# Side-chain edits in a minibinder against a SnoaL-like domain

The starting design is an 80-residue, three-helix minibinder modelled against a SnoaL-like domain-containing protein. All structures and binding outcomes here are computed predictions, with no measured affinities behind them.

Target: MSPFDGVSPEQFIADFMTSFTDEIVRGEEDPGPIVDRYYTPDMIQIADGVRIDRDKLIAHIRPVRKNLTHYRLEVHEALASGNRIAARFTLHGQMRKKAVATEVHFFGELAADGRMSRAHQLTRALPTGQGGQGGQPAPGKEEA

Starting binder: MSARVREAKERLRELARLLKRALRRRGIKNIRGKGYYTQYVVAFLDAIEDVLEESSDDDDYLADLEEMVEDAENFYEFLR

Computed backbone of the complex, before any changes:
């Protein structure tokens, strides 16, 4: 049994986070079905003291979809043991005209089907660049 | 300034105060420095400030204000 589909932990977390964010940002599908493909129905996350269940994640997703115009994920390292994964990655994003960068320390637990059932995150805001970071804006993305 | 614009701006100011208070209740004393999920809320709060400084009555501005009110309400539900 391998909830990681035979890929490295680094590749798994990159694929998971990027695919989820892509469906949220690019799609018009209701957030509920999207969340259900990535998280179990009884999912609980604790992120910087905020307890997040399915309904709270959906509430967060709605304004993010409307306002996130650019994002990029940078995975630094990850480790896996059994159905658990730990990772450190940086999310770069732009909410309307405001750039954000956040380093995330992530601990997750996966169901056998690869959906996330539990997560615990501790994050740190990073200075955003004064322009011209290495990445490019996604083609066709505009502020929501 | 139309009454609808004034009302939307006042509601948005109220929601901004609620969002800041909700972040502080969760132990986020420096609301500019913490949290992947909360970083988006903090960035949105900064965007609220920019929009509130505008002085306009056109329909596009009003529509944007009303959308931001809905977004703020959803972020508040997330933090509640």
């Amino acid at each position: 049994m391998s909830p990681f589909d035979g890929v490295s932990p680094e590749q798994f977390i990159a694929d998971f986070m990027t695919s989820f964010t892509d469906e949220i940002v690019r799609g018009e599908e209701d957030p509920g079905p999207i969340v259900d493909r990535y998280y179990t129905p009884d999912m609980i996350q604790i992120a910087d003291g905020v307890r997040i269940d399915r309904d709270k994640l959906i509430a967060h997703i709605r304004p993010v979809r409307k306002n996130l115009t650019h994002y990029r994920l940078e995975v630094h390292e990850a480790l896996a043991s059994g159905n658990r994964i730990a990772a450190r990655f940086t999310l770069h994003g732009q909410m309307r005209k405001k750039a954000v960068a956040t380093e995330v320390h992530f601990f997750g637990e996966l169901a056998a089907d690869g959906r996330m059932s539990r997560a615990h995150q501790l994050t740190r805001a990073l200075p955003t660049g004064q322009g011209g970071q290495g990445g490019q804006p996604a083609p066709g993305k505009e502020e929501a | 300034m139309s009454a609808r614009v004034r009302e939307a701006k006042e509601r948005l100011r109220e929601l901004a105060r609620l969002l800041k208070r909700a972040l502080r209740r969760r132990g986020i004393k420096n609301i500019r420095g913490k949290g992947y999920y909360t970083q988006y809320v903090v960035a949105f709060l900064d965007a609220i400030e920019d929009v509130l400084e505008e002085s306009s009555d056109d329909d596009d501005y009003l529509a944007d204000l009303e959308e931001m009110v809905e977004d703020a309400e959803n972020f508040y539900e997330f933090l509640r």

Helices 2 and 3 form most of the interface. Tyr37, Tyr40, Phe75 and Phe78 gather around target His60, while Tyr36 lies against target Leu91 and Thr123. At the rim, Asp50 pairs with target Lys98, Asp64 with target Arg96, and Glu70 and Asp71 with target Lys66.

Each variant is built on and compared with the reference, the best design up to that point. Residues belong to the binder unless assigned to the target.

## The interface rim and the entry to helix 2

On this prediction, Glu67Asp and Val69Ile together would make binding about the same. Both lie in helix 3, where either acid only grazes target Lys66 and neither residue at 69 makes a lasting contact. The reference is unchanged.

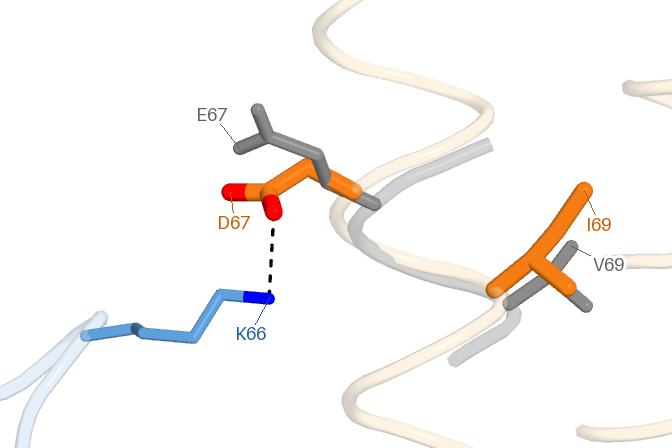
Glu67Asp and Val69Ile with target Lys66, showing old side chains in gray, new ones in orange and target residues in blue. Each close-up shows one of several predicted models, with close polar atoms joined by dashes; the text counts only contacts that most of the models share.

With Ala43Leu in place, predicted binding falls. Alanine in helix 2 rests on target Met95, and leucine also reaches target Lys98, Ala99 and Val100. However, Tyr40 loses target Val100 and Phe78 loses target Val50, suggesting that the added bulk displaces other packing. Ala43 stays.

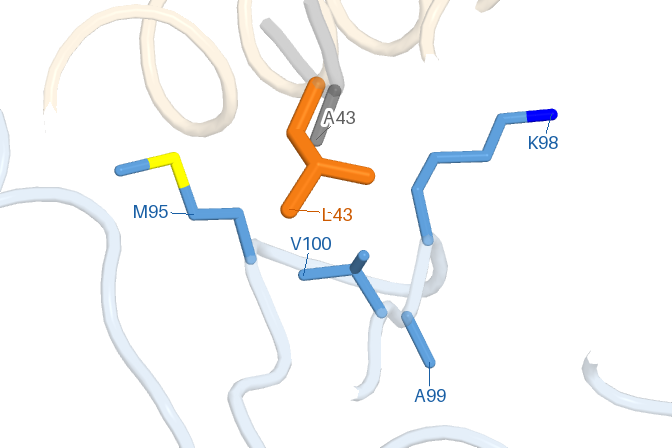
Ala43Leu with target Met95, Lys98, Ala99 and Val100.

The Gly35Ser, Tyr36Val variant is predicted to engage the target more strongly than the reference does. In the loop, glycine only brushes the target, whereas serine packs against target Ala47 and Asp48 and makes backbone hydrogen bonds with target Asp48 and Thr123. Val36 keeps target Leu91 but gives up target Thr123, which gains a backbone hydrogen bond with Lys34. A smaller residue at 36 may let the loop settle closer. Both edits are carried forward.

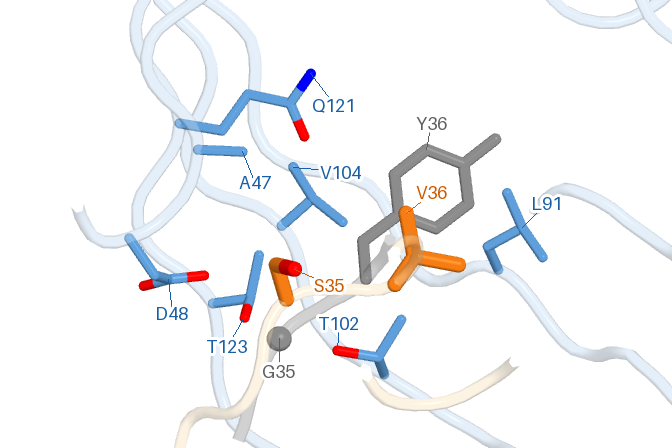
Gly35Ser and Tyr36Val with target Ala47, Asp48, Leu91 and Thr123.

## Helix 3 and the facing surface of helix 2

By the calculation, Asn74Ile would make binding much weaker. Asparagine in helix 3 lies against target Arg62 and Pro63, and isoleucine retains only the proline. Phe75 and Tyr37 also lose, respectively, packing and a backbone hydrogen bond with target His60. A branched, nonpolar group may sit poorly beside the arginine, and Asn74 is retained.

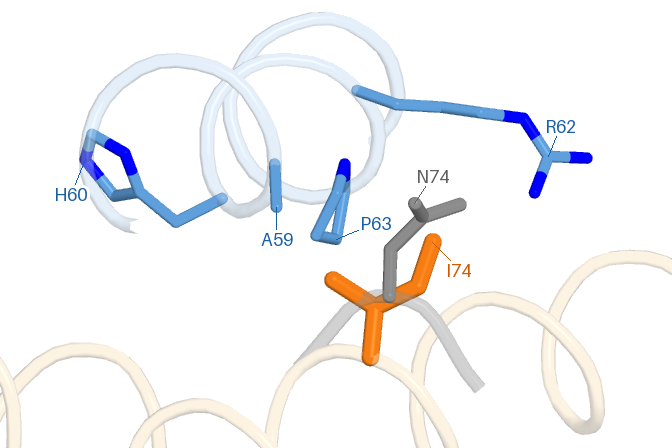
Asn74Ile with target Ala59, His60, Arg62 and Pro63.

With Asp71Gln and Phe78Tyr in place, predicted binding falls sharply, and no reliable pose emerges. In the reference, Asp71 forms a salt bridge with target Lys66 and a hydrogen bond with target Asn67, while Phe78 covers target Ile52, Lys56, Ala59 and His60. The edits remove a charge and add a hydroxyl to a packed ring, but their effects cannot be separated. Neither is kept.

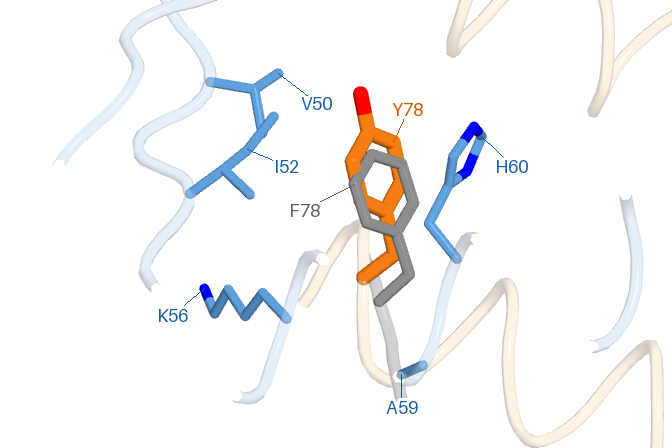
Phe78Tyr with target Val50, Ile52, Lys56, Ala59 and His60.

The Ser35Val, Glu67Leu variant is expected to bind far less strongly than the reference, and its placement on the target is uncertain. Glu67 has little contact to lose, whereas Ser35 sits close against target Ala47 and Asp48. Valine could strain that loop, though this is not tested alone. The pair is discarded.

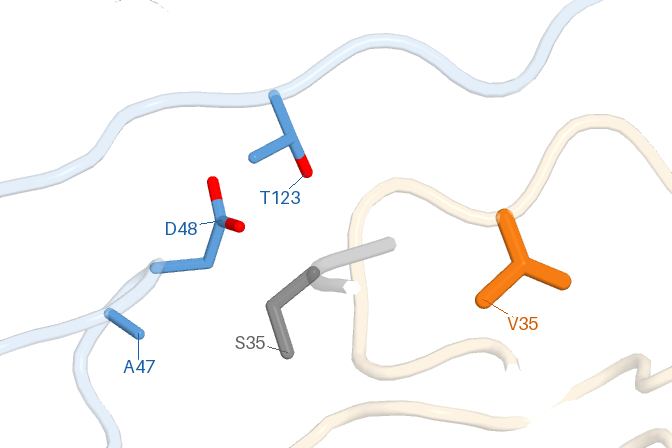
Ser35Val, with the variant laid onto the earlier design's pose beside target Ala47, Asp48 and Thr123.

On this prediction, Tyr40Ile would make binding stronger. Tyrosine in helix 2 spans target Val64, Leu68, Met95 and Val100, while isoleucine packs against target His60 and Met95. Neighbouring Phe44 also gains target Met95. A compact aliphatic side chain may fit this largely nonpolar patch better despite its shorter reach. This variant becomes the reference.

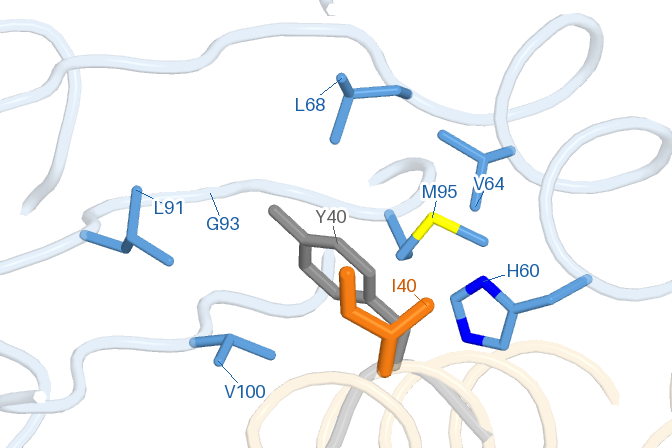
Tyr40Ile with target His60, Val64, Leu68, Met95 and Val100.

With Gln39His and Phe44Leu in helix 2, computed binding drops steeply, leaving no dependable model of the complex. In the reference, Gln39 hydrogen-bonds to target Thr102 and touches target Ala125, and Phe44 lies on target Asn67 and Met95. Losing either the flexible amide or the broad ring could be responsible. Both edits are dropped.

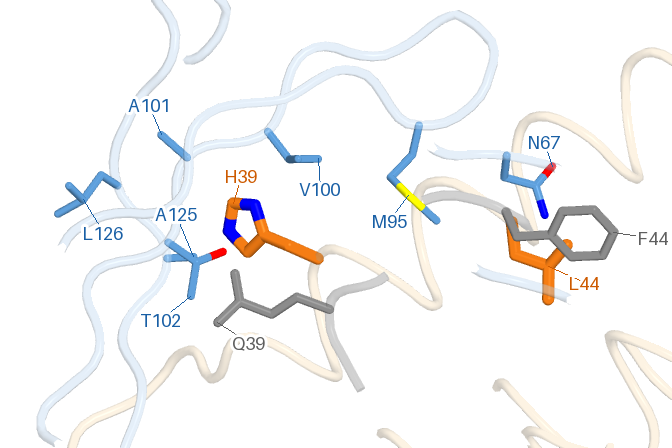
Gln39His and Phe44Leu with target Asn67, Met95, Thr102 and Ala125.

The Gln39Arg, Asp71Ser variant engages the target more strongly than the reference in the prediction. Arg39 keeps target Ala125 but lacks the hydrogen bond to target Thr102. Ser71 preserves packing on target Pro63 and the hydrogen bond to target Asn67, while giving up the salt bridge with target Lys66. These contacts do not explain the gain, and neither edit can be credited alone. Both enter the reference.

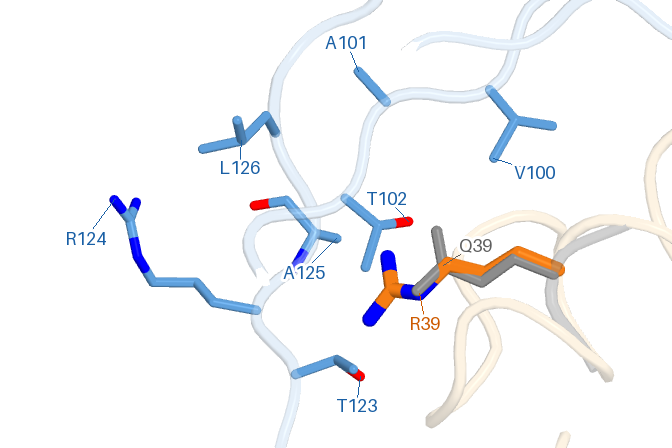
Gln39Arg with target Val100, Thr102, Thr123 and Ala125.

## The loop and helix 2 against the target strands

According to the model, Arg4Glu and Arg32Lys would leave binding essentially unchanged. Position 4 in helix 1 has no persistent target contact with either charge, and in the loop Lys32 adds only a glancing approach to target Ala125. The reference stands.

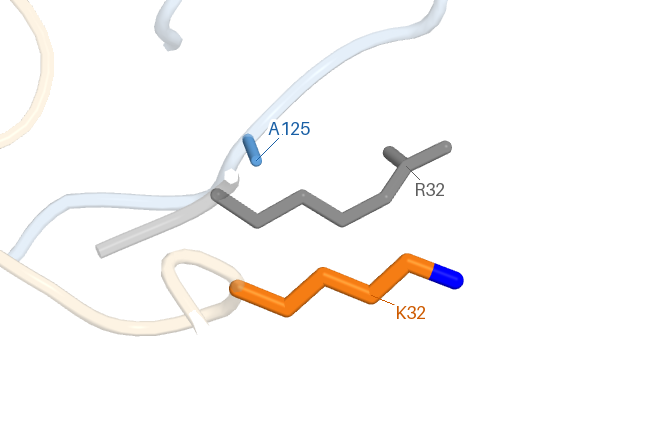
Arg32Lys near target Ala125, with the old binder laid onto the new pose.

With Ser35Gly in place, predicted binding stays level. Glycine gives up packing on target Ala47 and Asp48 but makes a backbone hydrogen bond with target Thr123. This reversion suggests that Tyr36Val mattered more in the earlier pair, although the background has since changed. Ser35 remains.

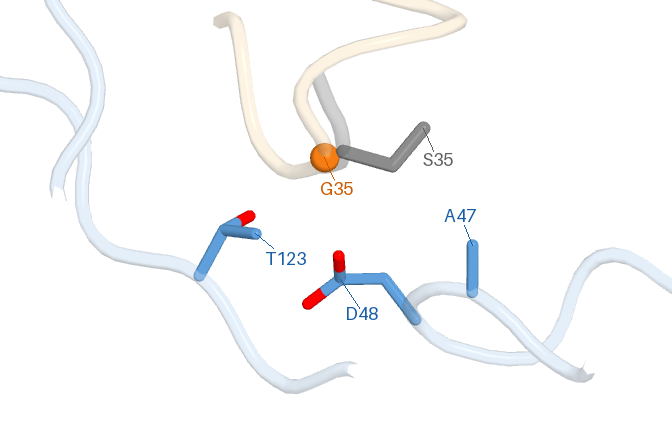
Ser35Gly with target Ala47, Asp48 and Thr123.

The Val36Glu, Asn74Leu variant is predicted to bind less strongly than the reference. Glu36 keeps target Thr102, valine's current partner, and adds target Leu91. Leu74 retains target Arg62 and Pro63, but Ser71 loses that proline. A charge beside leucine or a nonpolar group beside arginine could each be costly, and neither edit is adopted.

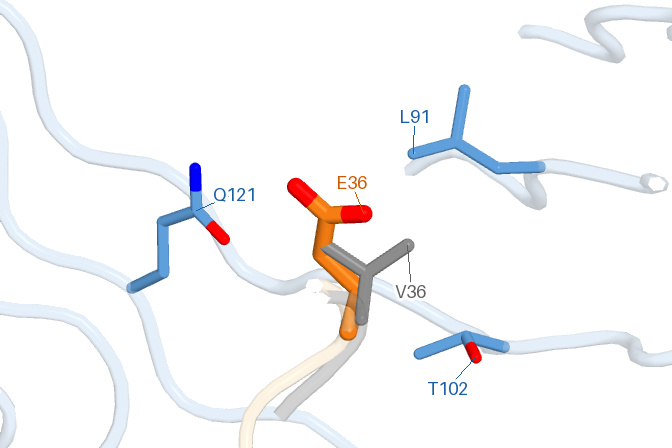
Val36Glu with target Leu91, Thr102 and Gln121.

On this prediction, Arg26Ala with Tyr37Leu would make binding far weaker. Arg26 in helix 1 only skims target Val50, and alanine loses that contact. Leu37 preserves the contacts with target Ile52 and His60, but lacks tyrosine's packing on target Ala47 and hydrogen bond to target Gln45. Removing the ring and its hydroxyl is the likelier cause, though it is not isolated. Neither edit is kept.

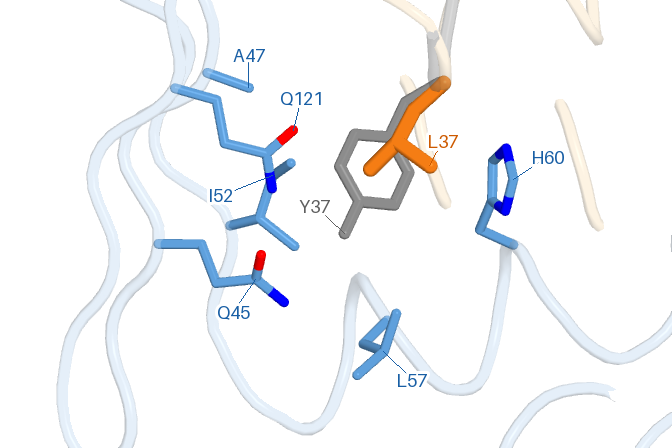
Tyr37Leu with target Gln45, Ala47, Ile52 and His60.

## The end of helix 3 and the surface around target His60

With Arg39Asn and Phe75Met in place, modelled binding falls markedly. Asn39 keeps target Ala125, adds target Val100, and hydrogen-bonds to target Thr102 and the backbone of target Ala101. Met75 holds only target Pro63, where phenylalanine also reaches target His60 and Met95. The new polar contacts apparently cannot offset the lost central packing, and the reference is retained.

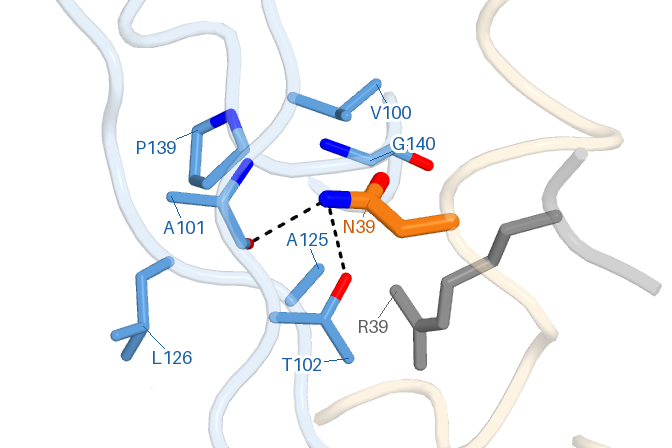
Arg39Asn with target Val100, Ala101, Thr102 and Ala125.

The Glu77Tyr variant is expected to engage the target about as strongly as the reference does. Both residues pack on target Ala59 and make a backbone hydrogen bond with target Lys56, an interaction that needs no particular side chain. Glu77 stays.

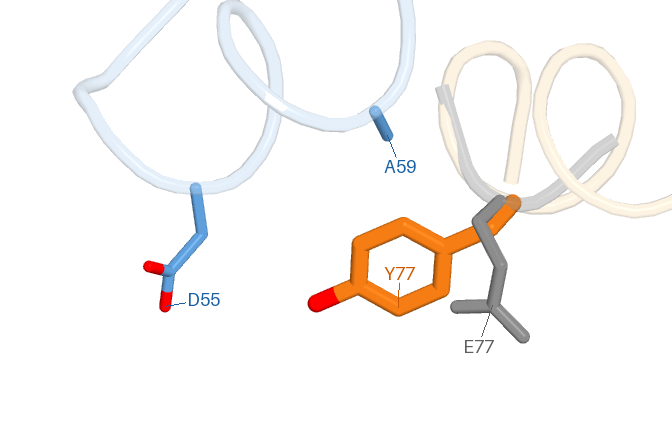
Glu77Tyr with target Asp55 and Ala59.

By the calculation, Phe75Trp would make binding much weaker. Tryptophan keeps phenylalanine's partners, adds target Val64 and hydrogen-bonds to target His60. Yet Tyr37 loses its backbone hydrogen bond with that histidine, and Phe44 loses target Met95. The larger ring probably disturbs its neighbours' fit, and Phe75 is retained.

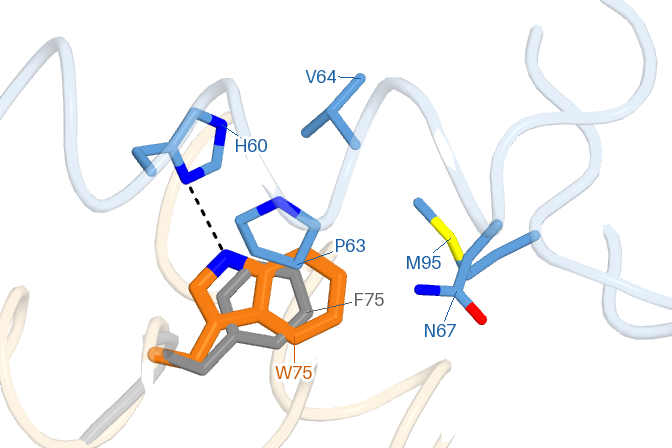
Phe75Trp with target His60, Pro63, Val64 and Met95.

With Phe75Leu and Arg80Tyr in place, predicted binding falls steeply. Leu75 touches target His60 and Pro63 but, like methionine, misses target Met95. Terminal Tyr80 preserves arginine's backbone hydrogen bond with target Lys56. Together, the variants at 75 suggest a site matched to phenylalanine's size and shape. Both edits are discarded.

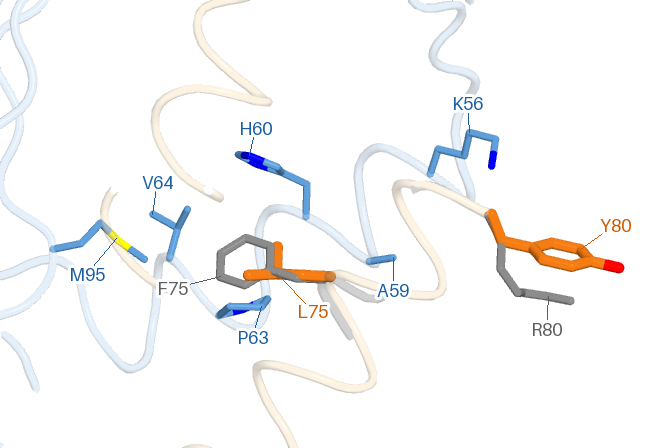
Phe75Leu and Arg80Tyr with target Lys56, His60, Pro63 and Met95.

The Ser35Tyr, Asn74Phe variant is computed to bind far less strongly than the reference. Tyr35 keeps target Asp48 but loses target Ala47, and Phe74 retains target Arg62 and Pro63. These modest contact changes do not account for so large a drop, although every variant with a bulkier residue at 35 or a nonpolar one at 74 fares poorly. The reference is unchanged.

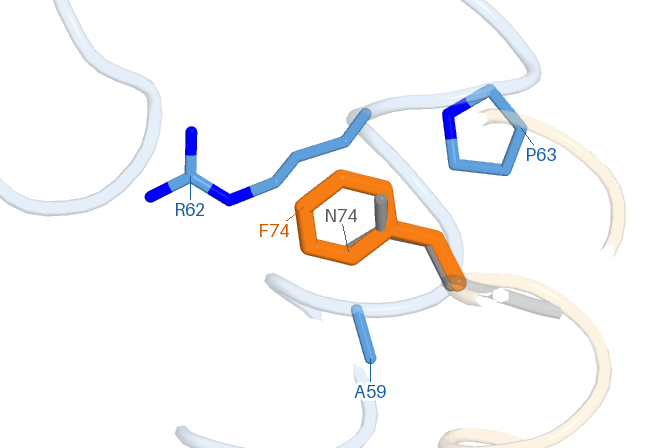
Asn74Phe with target Ala59, Arg62 and Pro63.

On this prediction, Arg32Asp with Glu77Tyr would make binding about the same. Neither residue at 32 holds a steady contact, and Tyr77 again matches glutamate's interactions with target Lys56 and Ala59. Neither edit is carried forward.

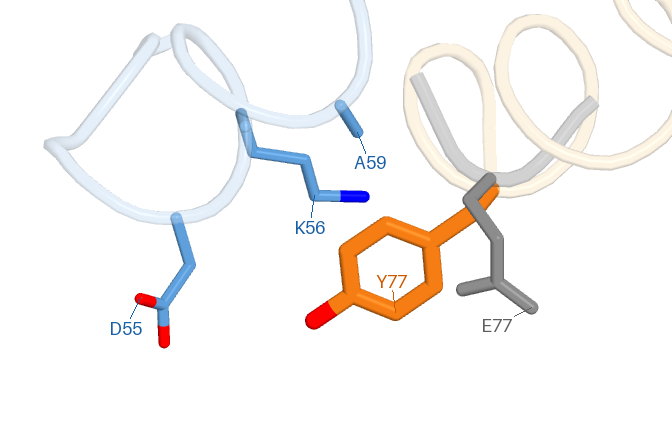
Glu77Tyr with target Asp55, Lys56 and Ala59.

## The complete interface

The best design carries Gly35Ser, Tyr36Val, Gln39Arg, Tyr40Ile and Asp71Ser. It is predicted to bind far better than the starting design, and its interface is modelled with confidence.

Final binder: MSARVREAKERLRELARLLKRALRRRGIKNIRGKSVYTRIVVAFLDAIEDVLEESSDDDDYLADLEEMVESAENFYEFLR

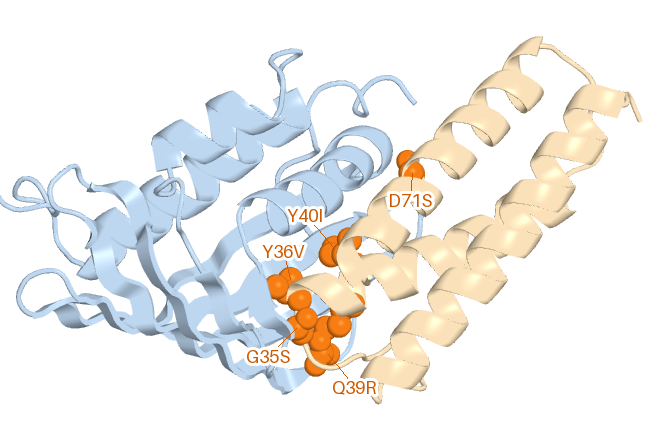
The final complex, with the target in pale blue, the binder in pale orange and side chains that differ from the start as orange spheres.

The predictions favor a closely fitted hydrophobic centre around target His60, Pro63 and Met95, with phenylalanine at binder position 75, compact isoleucine at 40 and small alanine at 43. They also support keeping Tyr37, with its hydrogen bond to target Gln45, and the rings of Phe44 and Phe78, although these are changed only in paired edits.

Around this centre, the models prefer serine or glycine at 35, valine at 36, polar asparagine at 74, and Arg39 together with Ser71. The rim salt bridges from Asp50 to target Lys98 and Asp64 to target Arg96 persist but are untested, while positions 4, 32, 69 and 77 tolerate the substitutions tried. The predictions disfavor added bulk at 35 or 43, nonpolar residues at 74, and either larger or non-aromatic replacements for Phe75, even when a new side chain touches more of the target.